# Design review: a minibinder for Spore-associated protein A

The target is Spore-associated protein A from Streptosporangium.

Target sequence: MKLRRMAAAGLITTATLAGGMVTAGPASAASYNGSCGSGYSVSHSVSSTTGTVFVTYNSSNGYNCAVAIANRRYSTAVQMSVWIRLSSNHQKYKSEDGKFHSYAGPVFLYGKNSCIDYRGMIAGAGAGANKVACG

Starting binder: ENPDDKIRKFFRELKQELFNKPSEEFEKIFEIYEKKMKKFLENLPEEALEYFDDEMDKLFDEIMDEFGEKNKEVIEKYKKKFEKALLERLKQ

Folding the sequences together gives this model.
Amino acid sequence: MKLRRMAAAGLITTATLAGGMVTAGPASAASYNGSCGSGYSVSHSVSSTTGTVFVTYNSSNGYNCAVAIANRRYSTAVQMSVWIRLSSNHQKYKSEDGKFHSYAGPVFLYGKNSCIDYRGMIAGAGAGANKVACG
Amino acid sequence: ENPDDKIRKFFRELKQELFNKPSEEFEKIFEIYEKKMKKFLENLPEEALEYFDDEMDKLFDEIMDEFGEKNKEVIEKYKKKFEKALLERLKQ
Repeated sequence: MKLRRMAAAGLITTATLAGGMVTAGPASAASYNGSCGSGYSVSHSVSSTTGTVFVTYNSSNGYNCAVAIANRRYSTAVQMSVWIRLSSNHQKYKSEDGKFHSYAGPVFLYGKNSCIDYRGMIAGAGAGANKVACG
Repeated sequence: ENPDDKIRKFFRELKQELFNKPSEEFEKIFEIYEKKMKKFLENLPEEALEYFDDEMDKLFDEIMDEFGEKNKEVIEKYKKKFEKALLERLKQ
């Protein structure tokens, strides 16, 4: 079933300074917003000028979960993506890509005892890392 | 609250349940969320229904990709039930 999308009114949000840094740093880095749900704890993160990509891990089920969170809410949705993959097998990956107001994801990838690669992109800027979360 | 944010939260919560519970519980989870969806759709503005449909399709595609090898029938059954509920809302 397909319907054409019409834009919804957005929340106006500004992100300024990261907590604990009061100097003239960049816009504050986004905090993890709990998108992966209960049982997941942040294991890695990396920031770009527009947002932060979080990787969380749930030791009870062996899933990694990634979410890319913008530093601010966009009133008009902007292009965002997040992906995560096994470092040892790039065909084992999960991603979300689309126009969003605040975040892309969560995406879940089973990876007990495996290293993963991850990346997020928000409004043309991105960050990621390879061969992390190897437990 | 922005309708897009509400829609994203609805499917995010469903996804969290499906990834965090055994697949034996999928039918129960889907039944709960089908009931929640019917109430949710009553209060959703008409212009947000296309976005709801897009997010629904992405959720079911992701769940089929991850769990479909062993759970294809239950996933397809509830995709149809979710689509039926959306169609009923569109007729209003």

Every structure and binding outcome described here comes from prediction, and nothing was measured.

Variant 1. The edit F67L was strongly disfavored by the calculation. In the starting design, which served as the baseline, binder Phe67 on helix 3 only grazed target Tyr63, yet with leucine there the binder could not be placed reliably. So light a contact hardly explains the loss. The ring may have supported the binder's own helix packing.

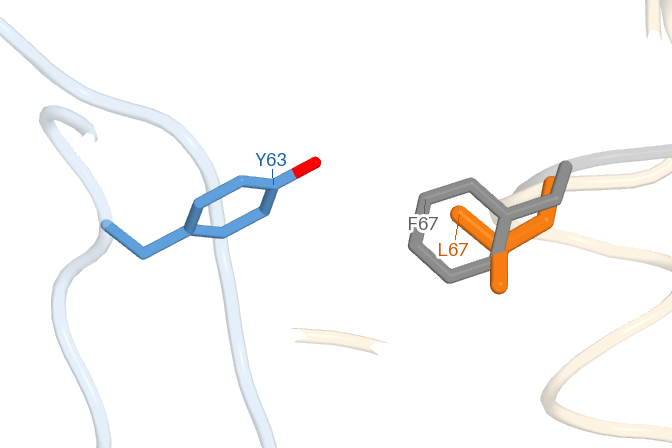
F67L is overlaid on the baseline pose near target Tyr63, with the old side chain gray, the new one orange and target residues blue. In every panel, a dashed line is a polar contact in that particular model; a bond that most other predictions lack is treated as absent in the text.

Variant 2. Together, F19I and E47F came out far behind in the prediction, with no dependable pose. Binder Phe19 on helix 1 had packed against target Tyr63 and Phe108, while Glu47 on helix 3 had no lasting target contact. A branched isoleucine may fit two aromatic partners less well than a flat ring does, but either edit could have been responsible.

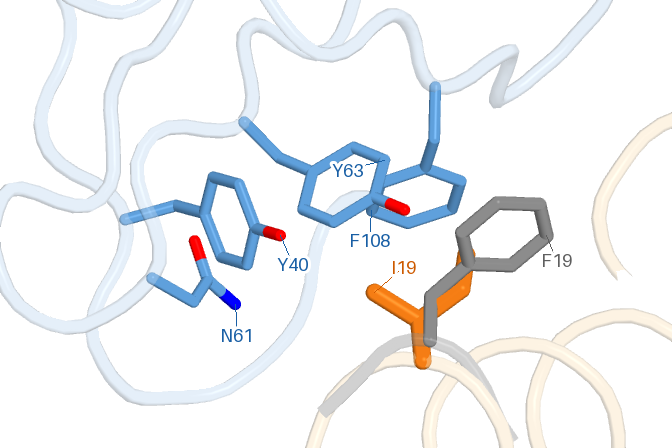
F19I is overlaid on the baseline pose among target Tyr40, Asn61, Tyr63 and Phe108.

Variant 3. Y51F left the prediction about level, and the baseline stayed. Binder Tyr51 on helix 3 had brushed target Lys99 and Phe100, and without its hydroxyl the ring made no steady contact. Binder Asn2 also lost its packing on target Arg73, and binder Asp4 its hydrogen bond to target His101. These contacts appeared to be dispensable.

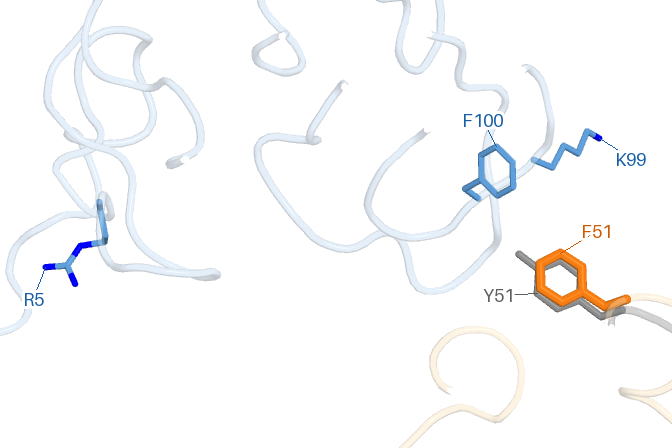
Y51F is shown with target Arg5, Lys99 and Phe100.

Variant 4. The predicted effect of D5M with N20S was strongly negative, and no reliable complex formed in the model. On helix 1, binder Asp5 had made a salt bridge with target Arg73, and binder Asn20 had hydrogen-bonded to target Tyr40, Asn58 and Asn61 while packing on Tyr40. Methionine has no charge to offer an arginine, and serine has less reach than asparagine. This variant alone could not separate the two effects.

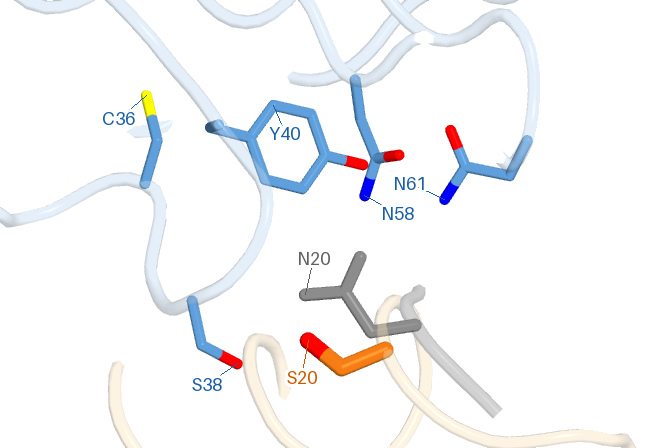
N20S is shown with target Cys36, Ser38, Tyr40, Asn58 and Asn61.

Variant 5. E47M was expected to hurt badly. Binder Glu47 had no persistent contact with the target, yet methionine there left the pose unresolved, a result the contacts do not explain. It also meant that the loss in variant 2 could not be pinned on F19I, since that variant had replaced Glu47 too.

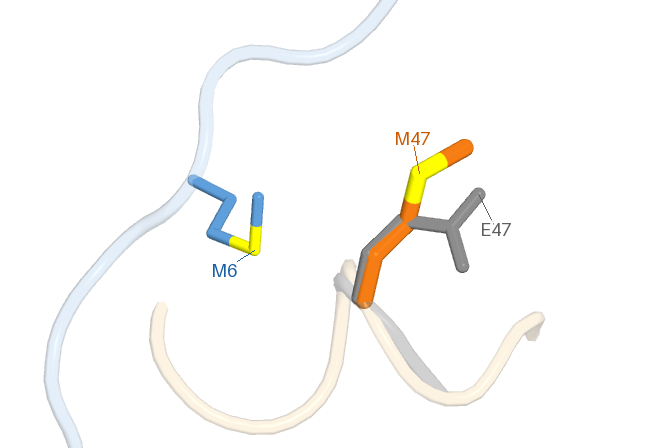
E47M is overlaid on the baseline pose near target Met6.

Variant 6. With E50W, the design fell far behind in the prediction. Binder Glu50 on helix 3 had lightly touched target Arg4, and tryptophan found no steady partner. The backbone of binder Phe19 gained a hydrogen bond to target Asn61, while the Asn2 and Asp4 contacts lost in variant 3 disappeared again. Those losses had been harmless before, so the cause was unclear, though a bulky ring with nothing to pack against may have been a liability.

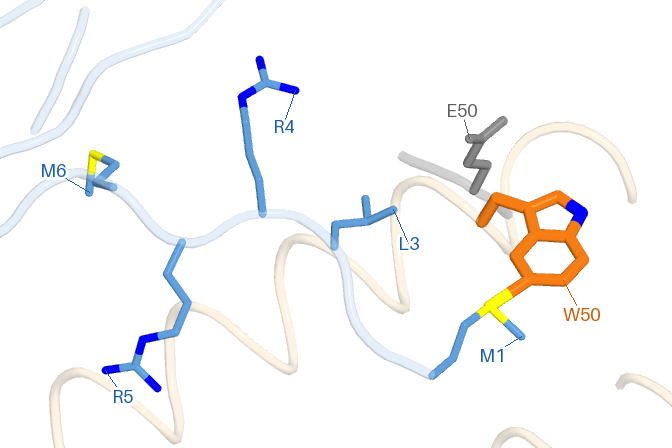
E50W is shown with target Met1, Leu3, Arg4, Arg5 and Met6.

Variant 7. The calculation heavily disfavored N2Y combined with R8W and gave no trustworthy pose. Binder Asn2, in the loop before helix 1, had only packed on target Arg73. Binder Arg8 on helix 1 had done much more, forming a salt bridge with target Glu96, packing on Phe100 and Tyr103, and hydrogen-bonding to the backbone of Tyr103 and Gly105. Tryptophan cannot supply that charge or that spread of hydrogen bonds, which made R8W the likelier cause.

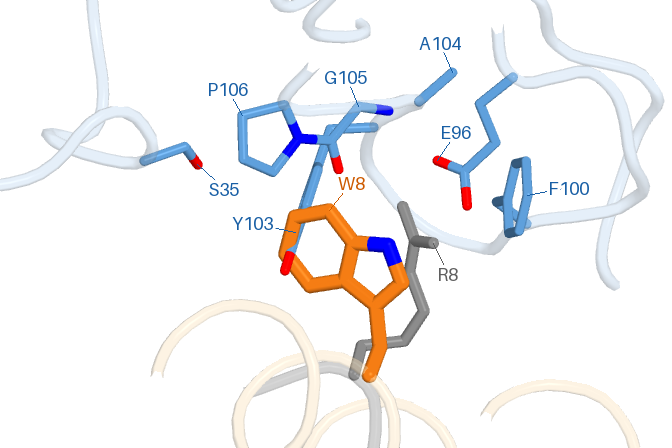
R8W is overlaid on the baseline pose among target Ser35, Glu96, Phe100, Tyr103, Ala104, Gly105 and Pro106.

Variant 8. N2Y alone made little difference to the prediction and was not kept. The tyrosine retained the packing on target Arg73, added packing on His101 and hydrogen-bonded to the backbone of Ser75. Binder Phe19 gained its backbone bond to target Asn61, while binder Asp4 lost its bond to His101. Extra contacts at this end brought no net gain, and the neutral result pointed to R8W as the trouble in variant 7.

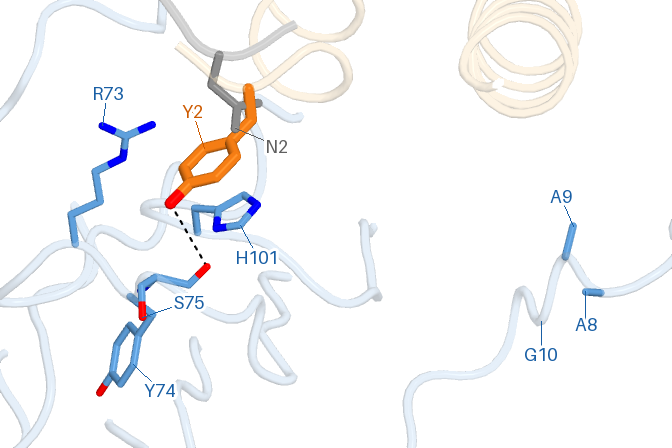
N2Y is shown with target Ala8, Ala9, Gly10, Arg73, Tyr74, Ser75 and His101.

Variant 9. F19Y came out ahead in the prediction and became the new baseline. Binder Tyr19 kept the packing on target Tyr63 and Phe108, and its backbone hydrogen-bonded to target Asn61. Binder Asn20 gained a bond to the backbone of target Ser38, while the Asn2 and Asp4 contacts fell away. The added hydroxyl had no evident partner, and the Asn61 bond had appeared before without benefit. The gain may have come from a better seating of this end of helix 1, with the aromatic packing preserved.

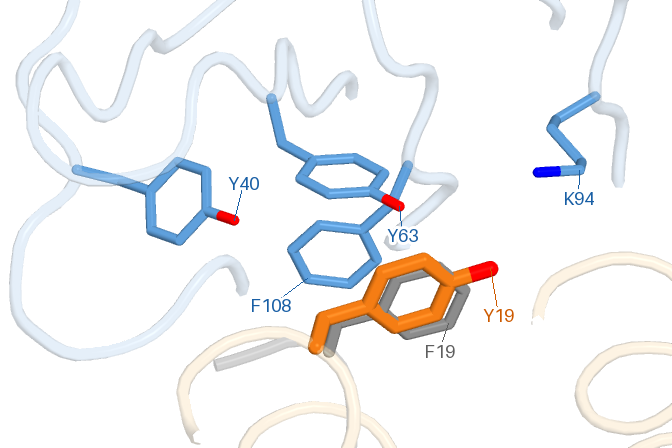
F19Y is shown with target Tyr40, Tyr63, Lys94 and Phe108.

Variant 10. P3S and E73K together had essentially no predicted effect, so neither was carried forward. Binder position 3 on helix 1 and binder position 73 on helix 3 had no regular target contact before or after. Even a charge reversal seemed tolerable at this distance from the interface.

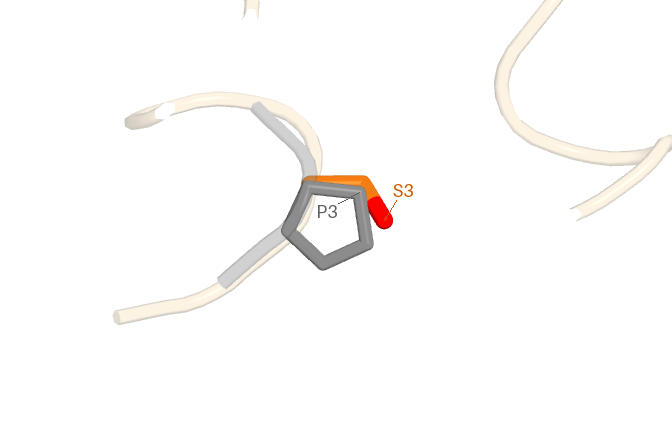
P3S is shown with no target residue close enough to draw.

Variant 11. E50Q was expected neither to help nor to hurt, and the baseline was unchanged. Binder Glu50 packed on target Arg4 in this baseline, and neutral glutamine gave up that contact. Neither the charge nor the contact seemed necessary, which suggested that the problem in variant 6 lay with tryptophan itself.

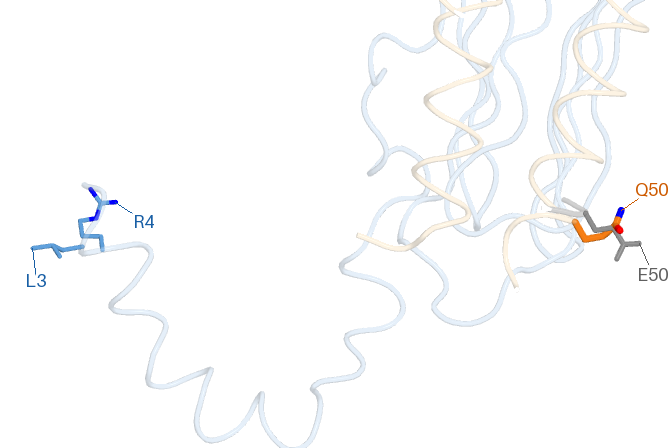
E50Q is shown with target Leu3 and Arg4.

Variant 12. The edit D5Y had a large negative predicted effect. Binder Asp5 had paired with target Arg73, and tyrosine lost that salt bridge without settling against anything else. This loop arginine appeared to need an acidic partner, a reading that also fitted the loss with methionine in variant 4.

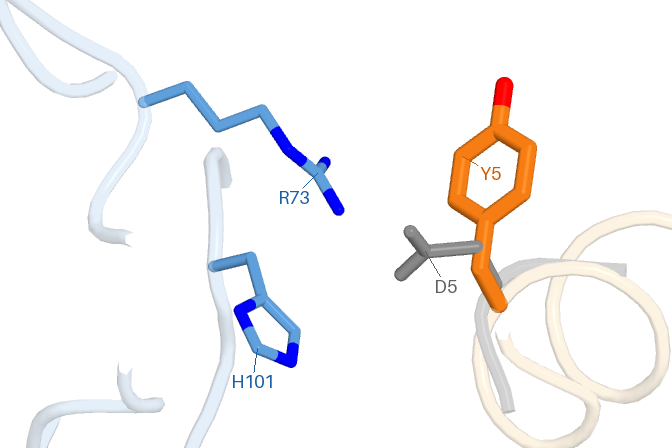
D5Y is shown with target Arg73 and His101.

Variant 13. L49F came out roughly even with the baseline in the prediction and was set aside. Binder Leu49 on helix 3 had made only glancing contact with target Leu3, and the larger phenylalanine held no contact at all. The target's N-terminal stretch again seemed to contribute little.

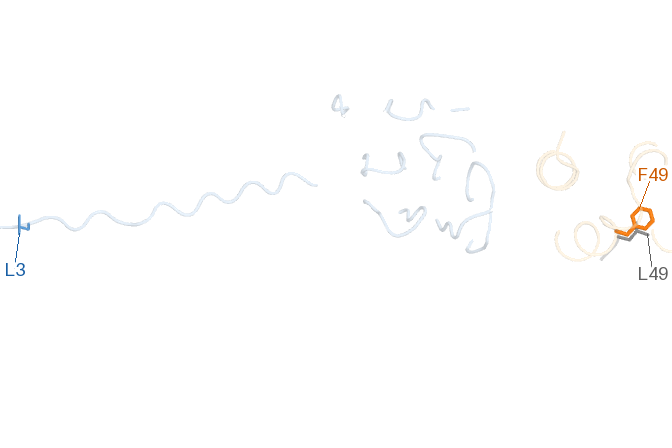
L49F is shown with target Leu3.

Variant 14. Y19R was sharply disfavored by the calculation, which could no longer place the binder with confidence. Binder Tyr19 had rested on target Tyr63 and Phe108, with its backbone bonded to Asn61. Arginine replaced a rigid ring with a flexible, charged chain, probably a poor match for this aromatic patch. As a single edit, it gave direct evidence that the side chain here mattered.

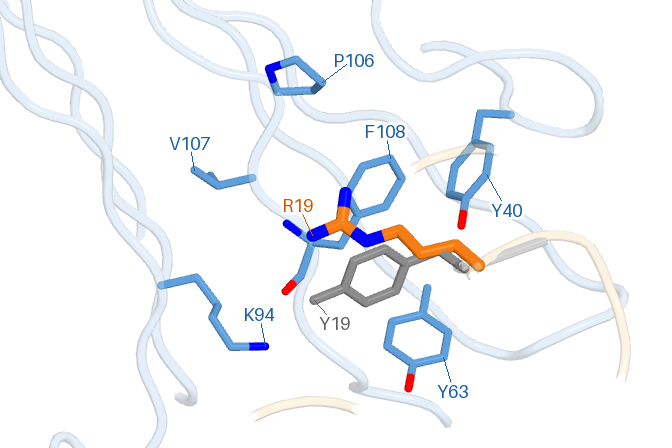
Y19R is overlaid on the baseline pose among target Tyr40, Tyr63, Lys94, Pro106, Val107 and Phe108.

Variant 15. R8I was expected to hurt severely, and it yielded no convincing pose. Isoleucine could not reproduce binder Arg8's salt bridge to target Glu96 or its hydrogen bonds to the backbone of Tyr103 and Gly105. Although Arg8 also packed on target Phe100 and Tyr103, a short hydrophobic side chain was apparently not enough.

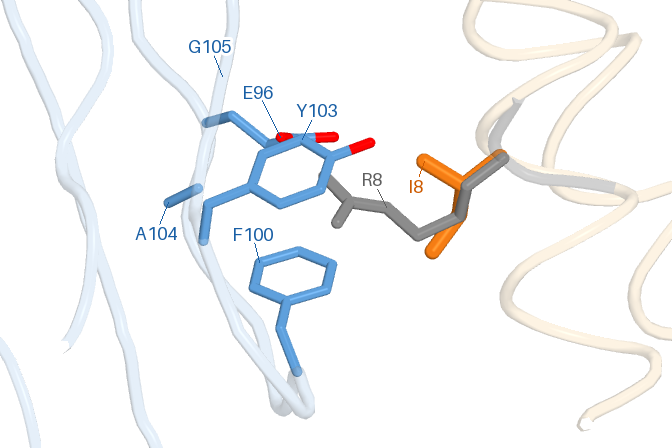
R8I is overlaid on the baseline pose among target Glu96, Phe100, Tyr103, Ala104 and Gly105.

Variant 16. R8K landed far behind the baseline in the prediction. Lysine kept the positive charge but, of Arg8's contacts, retained only the packing on target Phe100. The pose shifted, and binder Lys58 on helix 3 lost its own salt bridge to target Glu96. The site therefore seemed to need arginine's flat guanidinium group, which can donate hydrogen bonds in several directions while lying against aromatic rings.

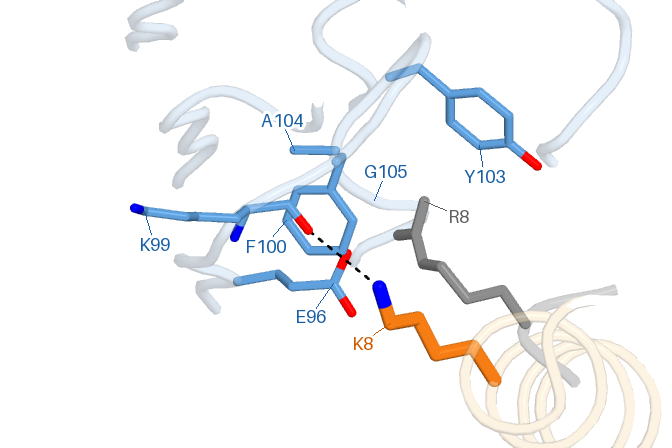
R8K is shown with target Glu96, Lys99, Phe100, Tyr103, Ala104 and Gly105.

Variant 17. On its own, N20S had a positive predicted effect, and it joined F19Y in the baseline. By this stage binder Asn20's one steady contact was the hydrogen bond to the backbone of target Ser38, which serine kept. Binder Lys15 gained packing on target Pro106, the backbone of binder Tyr19 bonded to target Tyr40, and binder Phe67 packed on target Tyr63. The smaller side chain may have let the binder sit closer. This cast suspicion on D5M in variant 4, although that baseline had lacked Tyr19.

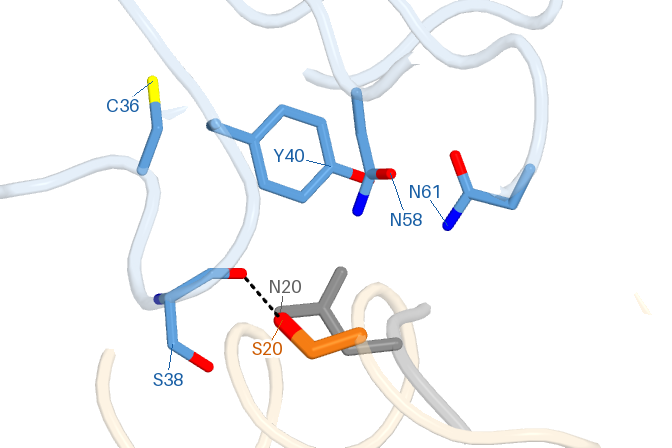
N20S is shown with target Cys36, Ser38, Tyr40, Asn58 and Asn61.

Variant 18. Pairing K15N with Y19V was strongly disfavored by the calculation and left the pose uncertain. Binder Lys15 on helix 1 had hydrogen-bonded to the backbone of target Pro106 and packed on Pro106 and Phe108. Binder Tyr19 had covered target Tyr63 and Phe108, with backbone bonds to Tyr40 and Asn61. Both replacements were shorter and may have left Phe108 uncovered, but their separate costs were unknown.

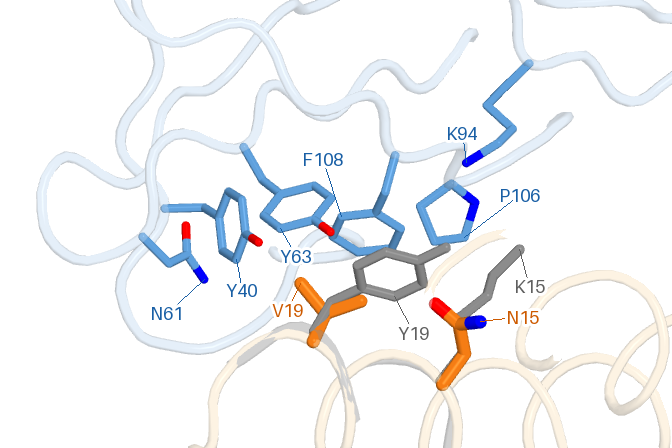
Y19V and K15N are overlaid on the baseline pose among target Tyr40, Asn61, Tyr63, Lys94, Pro106 and Phe108.

Variant 19. N2T with D5E was expected to help, and both entered the baseline. Binder Thr2 only skimmed target Arg73 and His101, as Asn2 had. Binder Glu5 kept the salt bridge to Arg73 and added packing on His101. Glutamate's extra methylene group plausibly gave more reach with the same charge, but neither edit was tested alone, so the credit belonged to the pair.

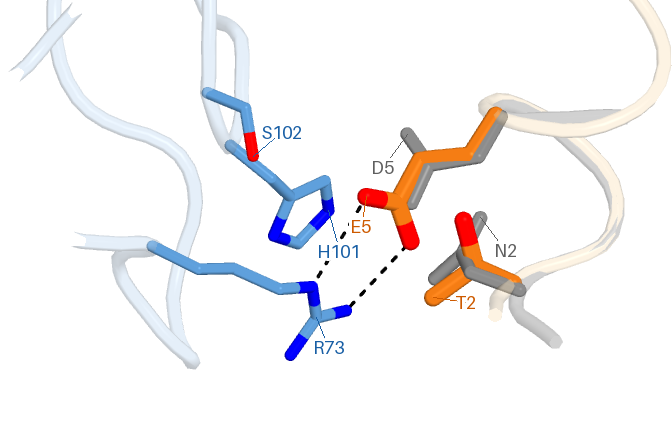
D5E and N2T are shown with target Arg73, His101 and Ser102.

The best design was variant 19, carrying N2T, D5E, F19Y and N20S. It came out far ahead of the start in the prediction, with a confidently modelled interface.

Final binder: ETPDEKIRKFFRELKQELYSKPSEEFEKIFEIYEKKMKKFLENLPEEALEYFDDEMDKLFDEIMDEFGEKNKEVIEKYKKKFEKALLERLKQ

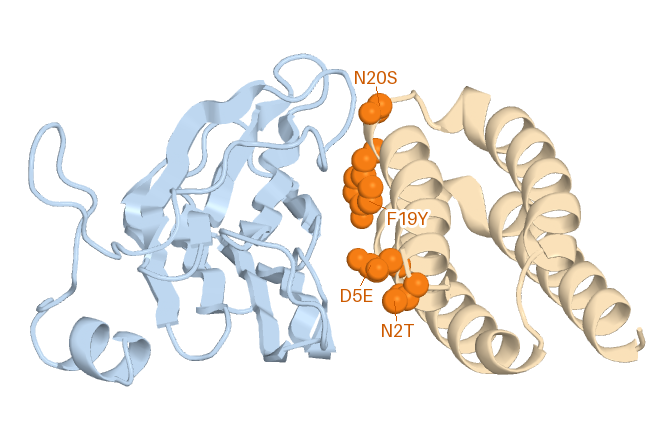
The whole final complex is shown with the target pale blue, the binder pale orange and the side chains that differ from the start as orange spheres.

Against this target, the predictions favored an interface carried mainly by binder helix 1. Position 8 needed arginine to engage target Glu96, Phe100, Tyr103 and Gly105, and even lysine was a poor substitute. Position 5 favored an acid facing target Arg73. Position 19 favored an aromatic ring on target Tyr63 and Phe108, with tyrosine ahead of phenylalanine. Beside Tyr19, position 20 did better with a small serine bonding to the backbone of target Ser38. On helix 3, phenylalanine was preferred to leucine at position 67, next to target Tyr63.

Other modelled contacts were never tested singly. Binder Arg12, Lys15 and Gln16 lay along the target loops around Ser35 and Pro106, binder Lys58 paired with target Glu96, and binder Glu66 engaged target Tyr63 and Lys94. Binder Glu55 remained close to the like charge of target Glu96, at an unknown cost.

The predictions argued against replacing Arg8, removing the acid at position 5 or giving up the ring at position 19. They also disfavored hydrophobic replacements for binder Glu47 and tryptophan at position 50, even though those positions had little or no contact with the target.